# Edits to a minibinder against a cyanobacterial anti-sigma regulatory factor

Target, an anti-sigma regulatory factor from Cyanobacteriota (possibly one domain of it): MNNEKPLQESRLQVETDLNALTEVLQWFEEFTSSLLPQQLQSQCQLAFVEGFTNAVRHAHHDLPQITPIELELKLFTHYLEMRIWDKGEPFDLYAKLQEALNQNEDPLSKEGGRGLIFMHQLTDELSYLREPDERNCLLLRKRR

Starting binder, 63 residues: MDEIDLLLEEVESILSEEEREEFYKGLEEYKKENSEIFSSENIRKNPRGVSRSYYKFIVQFLW

Modelled complex:
């Protein structure tokens, strides 16, 4: 990236509550529906809401509902960038993803391993890093 | 191809055959439990809302 400025960007903050999913979906649709081809929009939207659900169900599982989750979308010429910040304890997402990819299949497992696989499969870049301000940032990018 | 068809194809591509059967069985139950949302009238009147309900089921299934 050569310090390219986004063509469009938007931020949304919600509480740690799965009931906010409707608001997140509407916000994502409003940003992307006229800008991305339908298949790409669906892939990004699915990956993004998996990331949001991870923040609510895993990262913040022991935190109050008022704890904010900050969401960001930035559209660049060649990719869509999606960010989700949480205030949970850091964890090694890459290690967990490798475990999910390398284990025997378990059709009864619903602990979010499939969500990690979905985020990985549907996007071109996936990272989860602790930032100096004591938040974790989930980053998803999809080429357009 | 319709947006819902594309979404379901993405989900299927990652699921095993056994998981696909469980997924569609769960989806049919979800539609029955939420029959007003998935009615022919609501699909015509509010297709974006119906689409969002599919996303809600999918994230629920994966967790």
């Amino acid at each position: 990236m050569n310090n390219e400025k986004p063509l469009q960007e938007s931020r949304l903050q919600v509480e740690t509550d799965l009931n906010a999913l409707t608001e997140v979906l509407q916000w994502f649709e409003e940003f992307t529906s006229s800008l991305l081809p339908q298949q790409l929009q669906s892939q990004c939207q699915l990956a993004f809401v998996e990331g949001f659900t991870n923040a609510v169900r895993h990262a913040h599982h022991d935190l109050p509902q008022i704890t904010p989750i900050e969401l960001e979308l930035k559209l660049f010429t060649h990719y869509l960038e999606m960010r989700i910040w949480d205030k949970g304890e850091p964890f090694d997402l890459y290690a967990k993803l490798q475990e999910a990819l390398n284990q025997n299949e378990d059709p009864l497992s619903k602990e979010g391993g499939r969500g990690l696989i979905f985020m990985h499969q549907l996007t071109d870049e996936l990272s989860y890093l602790r930032e100096p301000d004591e938040r974790n940032c989930l980053l998803l990018r999809k080429r357009r | 191809m319709d947006e819902i068809d594309l979404l379901l194809e993405e989900v299927e591509s990652i699921l095993s055959e056994e998981e696909r059967e469980e997924f569609y069985k769960g989806l049919e139950e979800y539609k029955k439990e939420n029959s007003e949302i998935f009615s022919s009238e609501n699909i015509r009147k509010n297709p974006r809302g119906v689409s969002r309900s599919y996303y809600k089921f999918i994230v629920q299934f994966l967790w």

The site is largely helical. It combines nonpolar target residues, including Leu25, Leu46, Val49, Phe118 and Leu122, with polar ones such as Glu29, Gln38, Gln39, Gln43, Glu50 and Arg114. The binder meets it mainly through helices 1 and 4 and its terminal residue. All structures and binding effects here are computed, not measured, and may be mistaken. Each mutant is made from, and compared with, the best design so far, called the template.

(1) The first mutant has tyrosine in place of Arg48, a binder residue in helix 4 that forms a salt bridge with target Glu29. Predicted binding is reduced, and the starting design remains the template. The tyrosine still lies against Glu29, but its neutral ring cannot pair with the negative charge, which probably accounts for the loss.

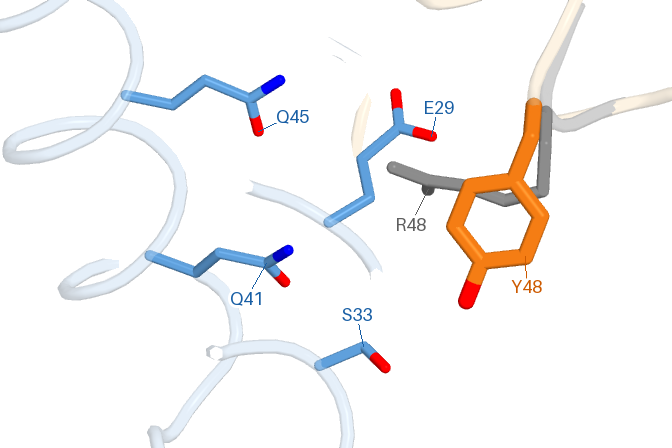
Tyrosine (orange) in place of binder Arg48 (gray), with target Glu29, Ser33, Gln41 and Gln45 in blue. In every panel, a dashed line is a polar contact in that particular model; only those that persist from model to model count as bonds in the text.

(2) Helix 1 receives isoleucine in place of Leu6, which rests against target Gln38 and Gln39. The edit is predicted to be beneficial, and this mutant becomes the template. Isoleucine touches the same glutamines, while binder Ile58 gains contact with target Leu46. The differently branched side chain may let the helices settle more closely onto the target, although the local contacts show no clear cause.

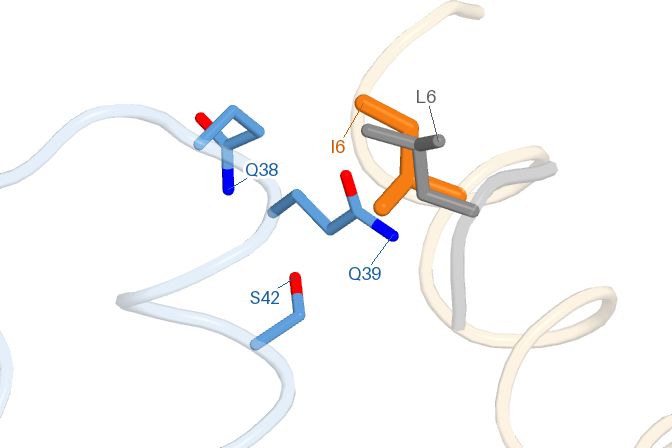
Isoleucine in place of binder Leu6, beside target Gln38, Gln39 and Ser42.

(3) This mutant carries phenylalanine in place of Tyr55, whose ring extends from helix 4 to target Leu25, Gln45 and Leu46. It is expected to be a much weaker binder and is set aside. Phenylalanine keeps those partners, but packing shifts elsewhere: binder Ile14, Leu15 and Ile58 lose target Leu122, Phe118 and Leu46, respectively, while binder Val59 gains target Leu21 and Thr53. The tyrosine hydroxyl may help seat the binder, though no hydrogen bond from it to the target is evident.

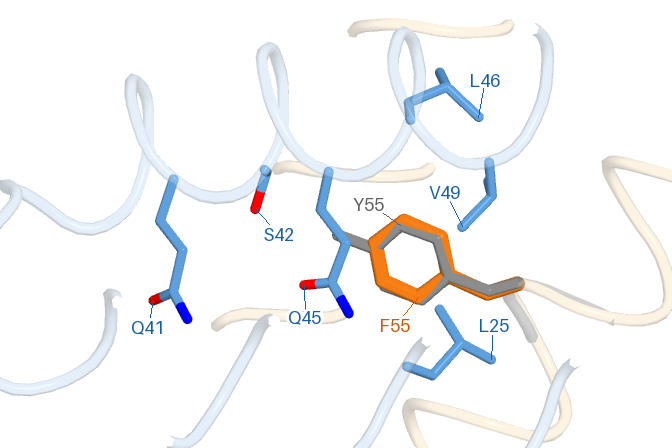
Phenylalanine in place of binder Tyr55, with target Leu25, Gln45, Leu46 and Val49.

(4) Two edits enter helix 1 together: histidine in place of Leu7 and methionine in place of Ile14. Leu7 only grazes target Ser42 and Leu46, whereas Ile14 sits against target Phe118, Gln121 and Leu122. The mutant is far inferior by the score, and neither edit is kept. Histidine forms a hydrogen bond to Ser42, but methionine lacks the Leu122 contact, and binder Glu10 loses its hydrogen bond to target Gln39. Poorer nonpolar packing is a plausible cause, but the effects of the two edits cannot be separated.

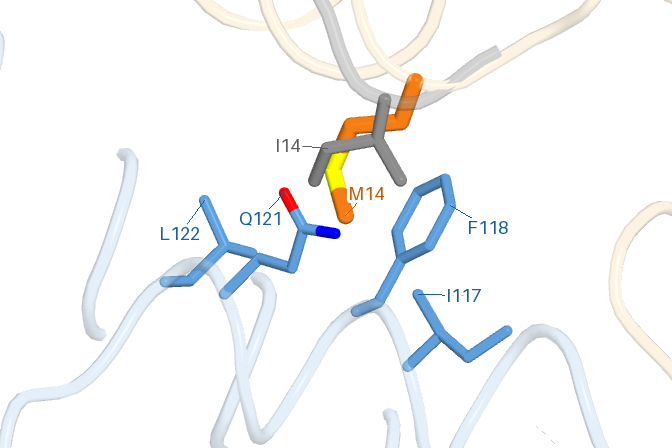
Methionine in place of binder Ile14, with target Ile117, Phe118, Gln121 and Leu122.

(5) The binder's last position takes asparagine in place of Trp63, which in the template touches target Arg57, His58 and Glu111. Predicted binding is essentially unchanged, so the template stands. Asparagine contacts target Thr53 and Arg57, with a hydrogen bond to target Glu50 and a backbone hydrogen bond to Arg57. These polar interactions may compensate for the missing ring.

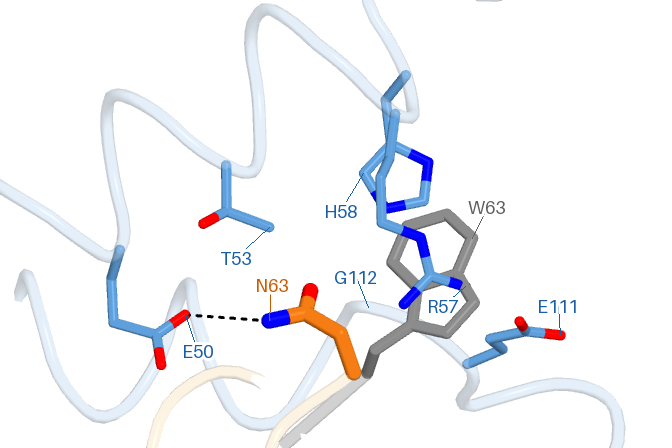
Asparagine in place of binder Trp63, near target Glu50, Thr53, Arg57, His58 and Glu111.

(6) Near the start of helix 1, the edit is arginine in place of Glu3, which leans on target Gln38. The mutant is superior by the score and becomes the template, carrying Arg3 along with Ile6. The arginine makes only glancing contact with target Gln38, Gln41 and Ser42, so direct contacts do not explain the gain. Reversing a charge on this strongly acidic helix may improve its longer-range electrostatics.

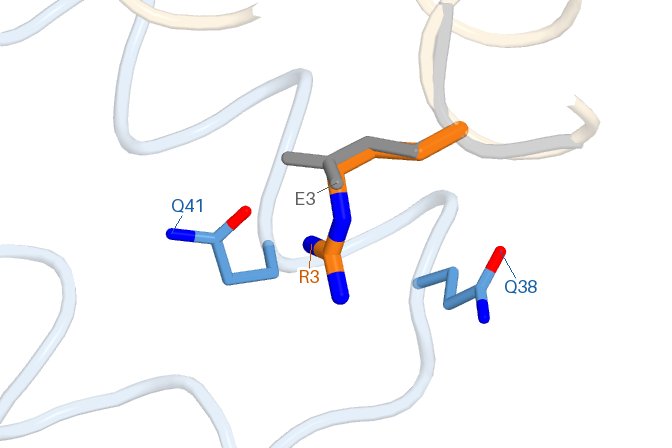
Arginine in place of binder Glu3, beside target Gln38 and Gln41.

(7) Asparagine in place of Trp63 recurs, now on the Arg3 template, where the tryptophan touches target Arg57 and shares a backbone-to-backbone hydrogen bond with target Gly112. The edit is again predicted to be neutral and is not retained. As before, asparagine hydrogen-bonds to target Glu50 and lies against Thr53 and Arg57. This polar edge of the site appears to accept either a large ring or a small amide.

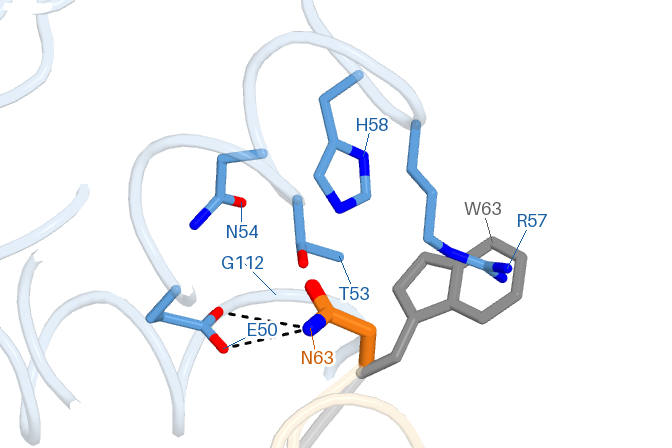
Asparagine in place of binder Trp63, with target Glu50, Thr53, Asn54, Arg57 and Gly112.

(8) At the end of helix 4, this mutant has valine in place of Leu62, which contacts target Glu50, Arg114 and Phe118. The score leaves it about level with the template, which is kept. Valine reaches the same residues, and neighbouring binder Trp63 gains a hydrogen bond to Glu50 and contacts with target His58 and Gly115. A smaller aliphatic group seems sufficient, perhaps helped by that adjustment.

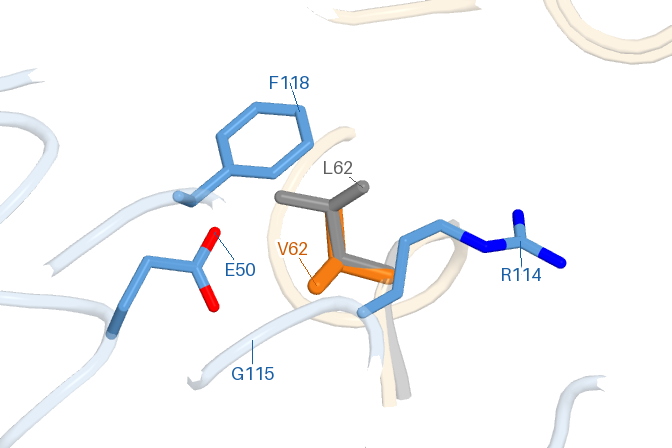
Valine in place of binder Leu62, with target Glu50, Arg114, Gly115 and Phe118.

(9) Helix 4 takes asparagine in place of Arg52, which lies along target Leu25, Gln26 and Glu29 and forms a salt bridge with the last. The edit is predicted to be neutral, and the template keeps arginine. Asparagine retains only Leu25, and binder Lys56 loses its packing against target Leu21 and Thr22. However, binder Arg48 regains the Glu29 salt bridge it had in the starting design, suggesting that one arginine can cover for the other.

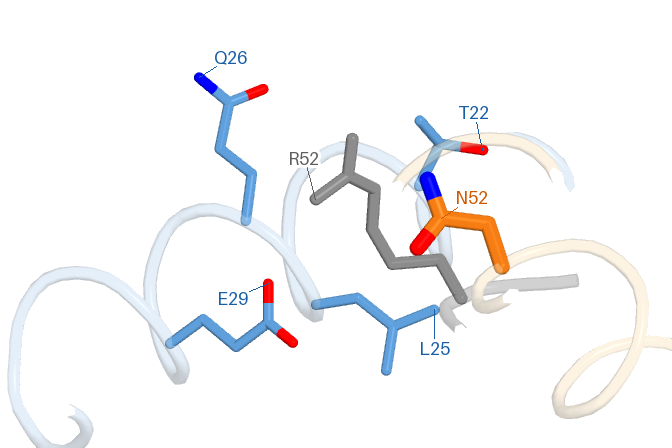
Asparagine in place of binder Arg52, near target Thr22, Leu25, Gln26 and Glu29.

(10) In the loop after helix 1, the mutant has histidine in place of Leu15, a neighbour of target Phe118. Predicted binding is greatly reduced, and the edit is dropped. Histidine still meets Phe118, and binder Leu7 gains target Leu46, but binder Ile14 and Ile58 lose target Leu122 and Leu46. A flat, polar ring probably fits this nonpolar cluster less well than leucine does.

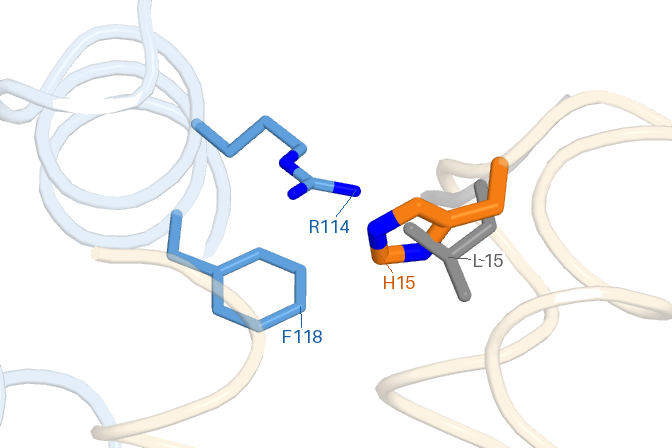
Histidine in place of binder Leu15, beside target Arg114 and Phe118.

(11) The next edit is glutamate in place of Tyr55, the helix 4 residue set against target Leu25, Gln45 and Leu46. It is predicted to be strongly deleterious and is not carried forward. Glutamate hydrogen-bonds to Gln45 but gives up both leucines and brings its negative charge close to target Glu29. Lost packing and charge repulsion likely outweigh the new bond.

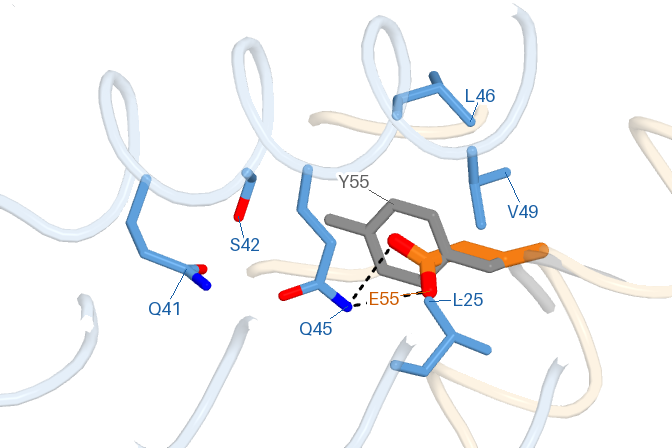
Glutamate in place of binder Tyr55, with target Leu25, Ser42, Gln45 and Leu46.

(12) This mutant has tryptophan in place of Leu62, where helix 4 meets target Glu50, Arg114 and Phe118. It is expected to be a weaker binder, and leucine stays. Tryptophan hydrogen-bonds to Glu50 and keeps the other two partners, but among several shifts elsewhere, binder Ile14, Leu15 and Ile58 lose target Leu122, Phe118 and Leu46. Since valine is tolerated here, excess bulk is the likely difficulty.

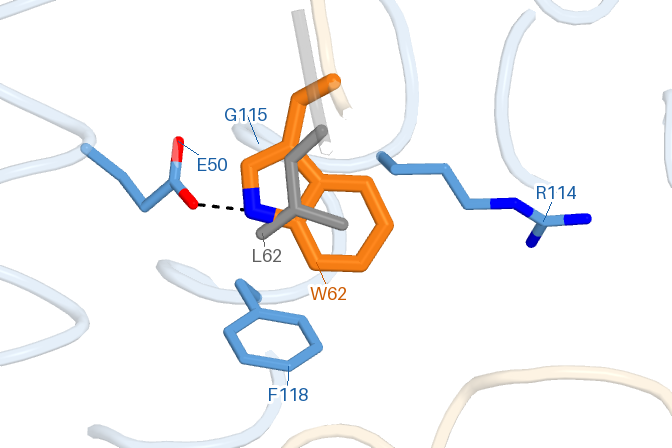
Tryptophan in place of binder Leu62, with target Glu50, Arg114, Gly115 and Phe118.

(13) Leucine in place of Tyr55 presents an aliphatic side chain to the tyrosine's target partners, Leu25, Gln45 and Leu46. By the score the mutant is far inferior, and the template is retained. Leucine touches the same residues, yet binder Glu10 loses its hydrogen bond to target Gln39, and binder Ile14 and Leu15 again part from target Leu122 and Phe118. Taken with phenylalanine and glutamate, this suggests that the position needs both the ring and its polar tip.

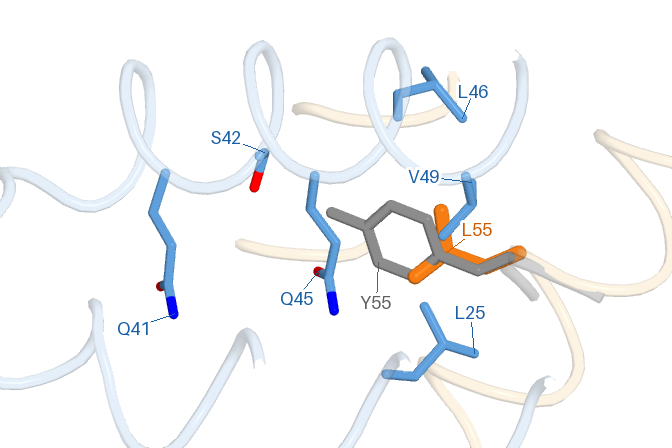
Leucine in place of binder Tyr55, near target Leu25, Gln45, Leu46 and Val49.

(14) Helix 1 receives glutamate in place of Ile6, which contacts target Gln38 and Gln39. Predicted binding is sharply reduced, so isoleucine remains. Glutamate forms a hydrogen bond to Gln38 but no longer touches Gln39. These glutamines may serve better as a surface for nonpolar packing, since a carboxylate is costly to remove from water and adds charge to an already acidic helix.

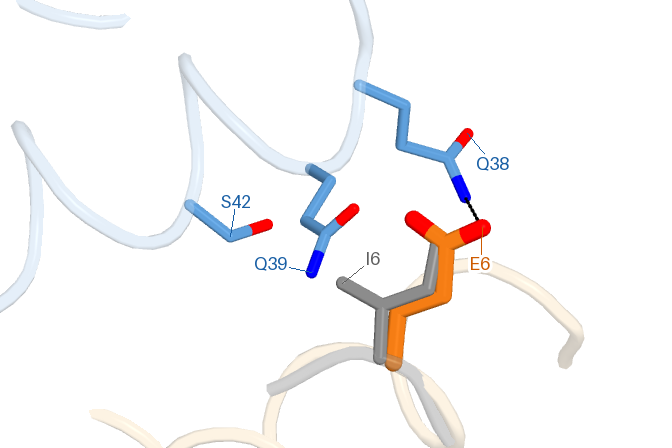
Glutamate in place of binder Ile6, beside target Gln38, Gln39 and Ser42.

(15) In helix 2, the edit is glutamine in place of Glu22, which has no persistent contact with the target in the template. It is predicted to be deleterious and is discarded. Glutamine likewise finds no lasting partner, and binder Trp63 gains a hydrogen bond to target Glu50, so the contacts leave the loss unexplained. Glu22 pairs with target Lys110 in the starting design, and a looser attraction may still contribute.

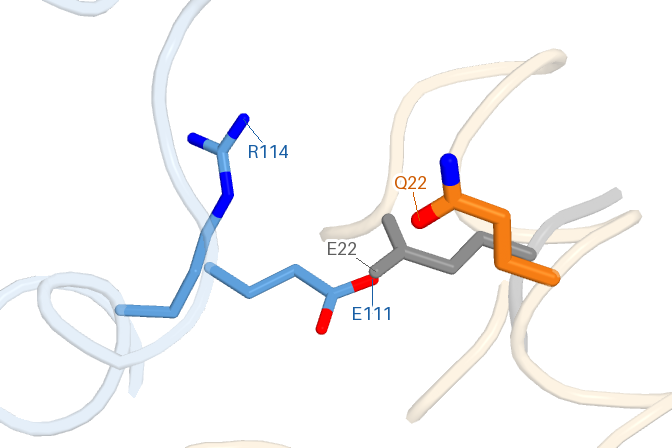
Glutamine in place of binder Glu22, with target Glu111 and Arg114.

(16) This mutant combines isoleucine in place of Glu10, in helix 1, with lysine in place of Glu18, in helix 2. Glu10 hydrogen-bonds to target Gln39 and Gln43, while Glu18 has no stable partner on the target. Predicted binding is improved, and both edits enter the template. Isoleucine trades the hydrogen bonds for packing against target Ser42, Gln43 and Leu122, and binder Arg3 settles onto target Gln38. Lys18 makes no lasting contact. The gain may reflect a wider nonpolar patch, a less negative binder or both, and neither edit can be credited alone.

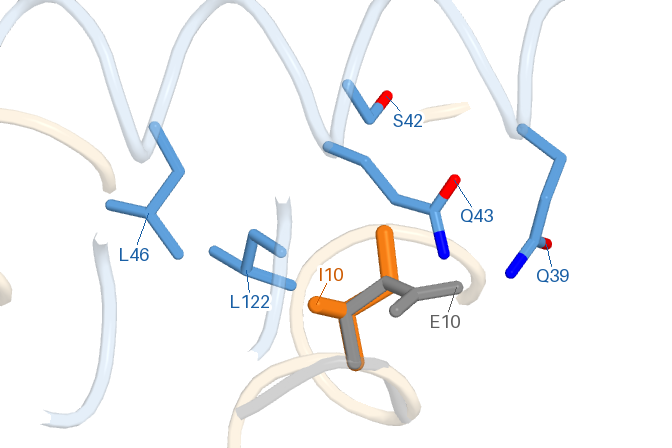
Isoleucine in place of binder Glu10, with target Gln39, Ser42, Gln43, Leu46 and Leu122.

The best design overall is mutant 16: MDRIDILLEIVESILSEKEREEFYKGLEEYKKENSEIFSSENIRKNPRGVSRSYYKFIVQFLW

It differs from the start by Arg3, Ile6, Ile10 and Lys18. It is expected to be a much stronger binder than the starting design, and its interface is modelled with confidence.

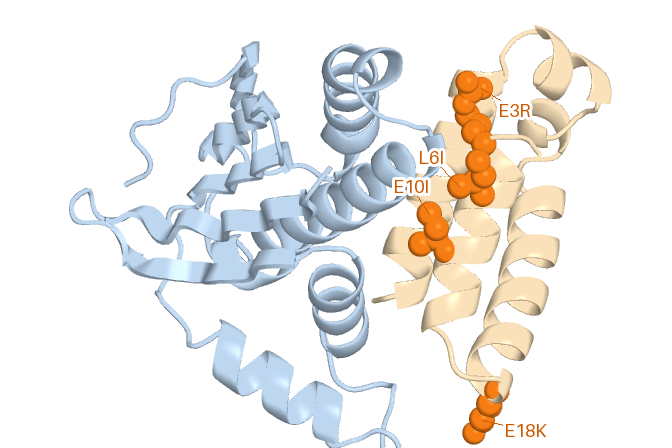
The final complex, with the target in pale blue, the binder in pale orange and the side chains that differ from the start as orange spheres.

For this target, the predictions favor an aliphatic face along binder helix 1 and the following loop. Ile6 covers target Gln38 and Gln39, Ile10 reaches target Leu122, and Val11, Ile14 and Leu15 gather around target Phe118. On helix 4 they favor tyrosine at position 55 over every alternative tried, and a modest aliphatic residue at 62, with Ile58 and Val59 lying against target Leu46 and Val49. They also appear to favor an arginine, at 48 or 52, within reach of target Glu29. Position 63 accepts either tryptophan or asparagine. Charge preferences depend on location, with arginine preferred to glutamate at 3 but glutamate preferred to glutamine at 22.

The predictions disfavor glutamate at binder positions 6 and 55, histidine at 15, tyrosine at 48, a bulky ring at 62, and the combination of histidine at 7 with methionine at 14. Several of these edits add a hydrogen bond and still reduce predicted binding, which suggests that a new polar contact in the body of this site seldom repays the packing it disturbs.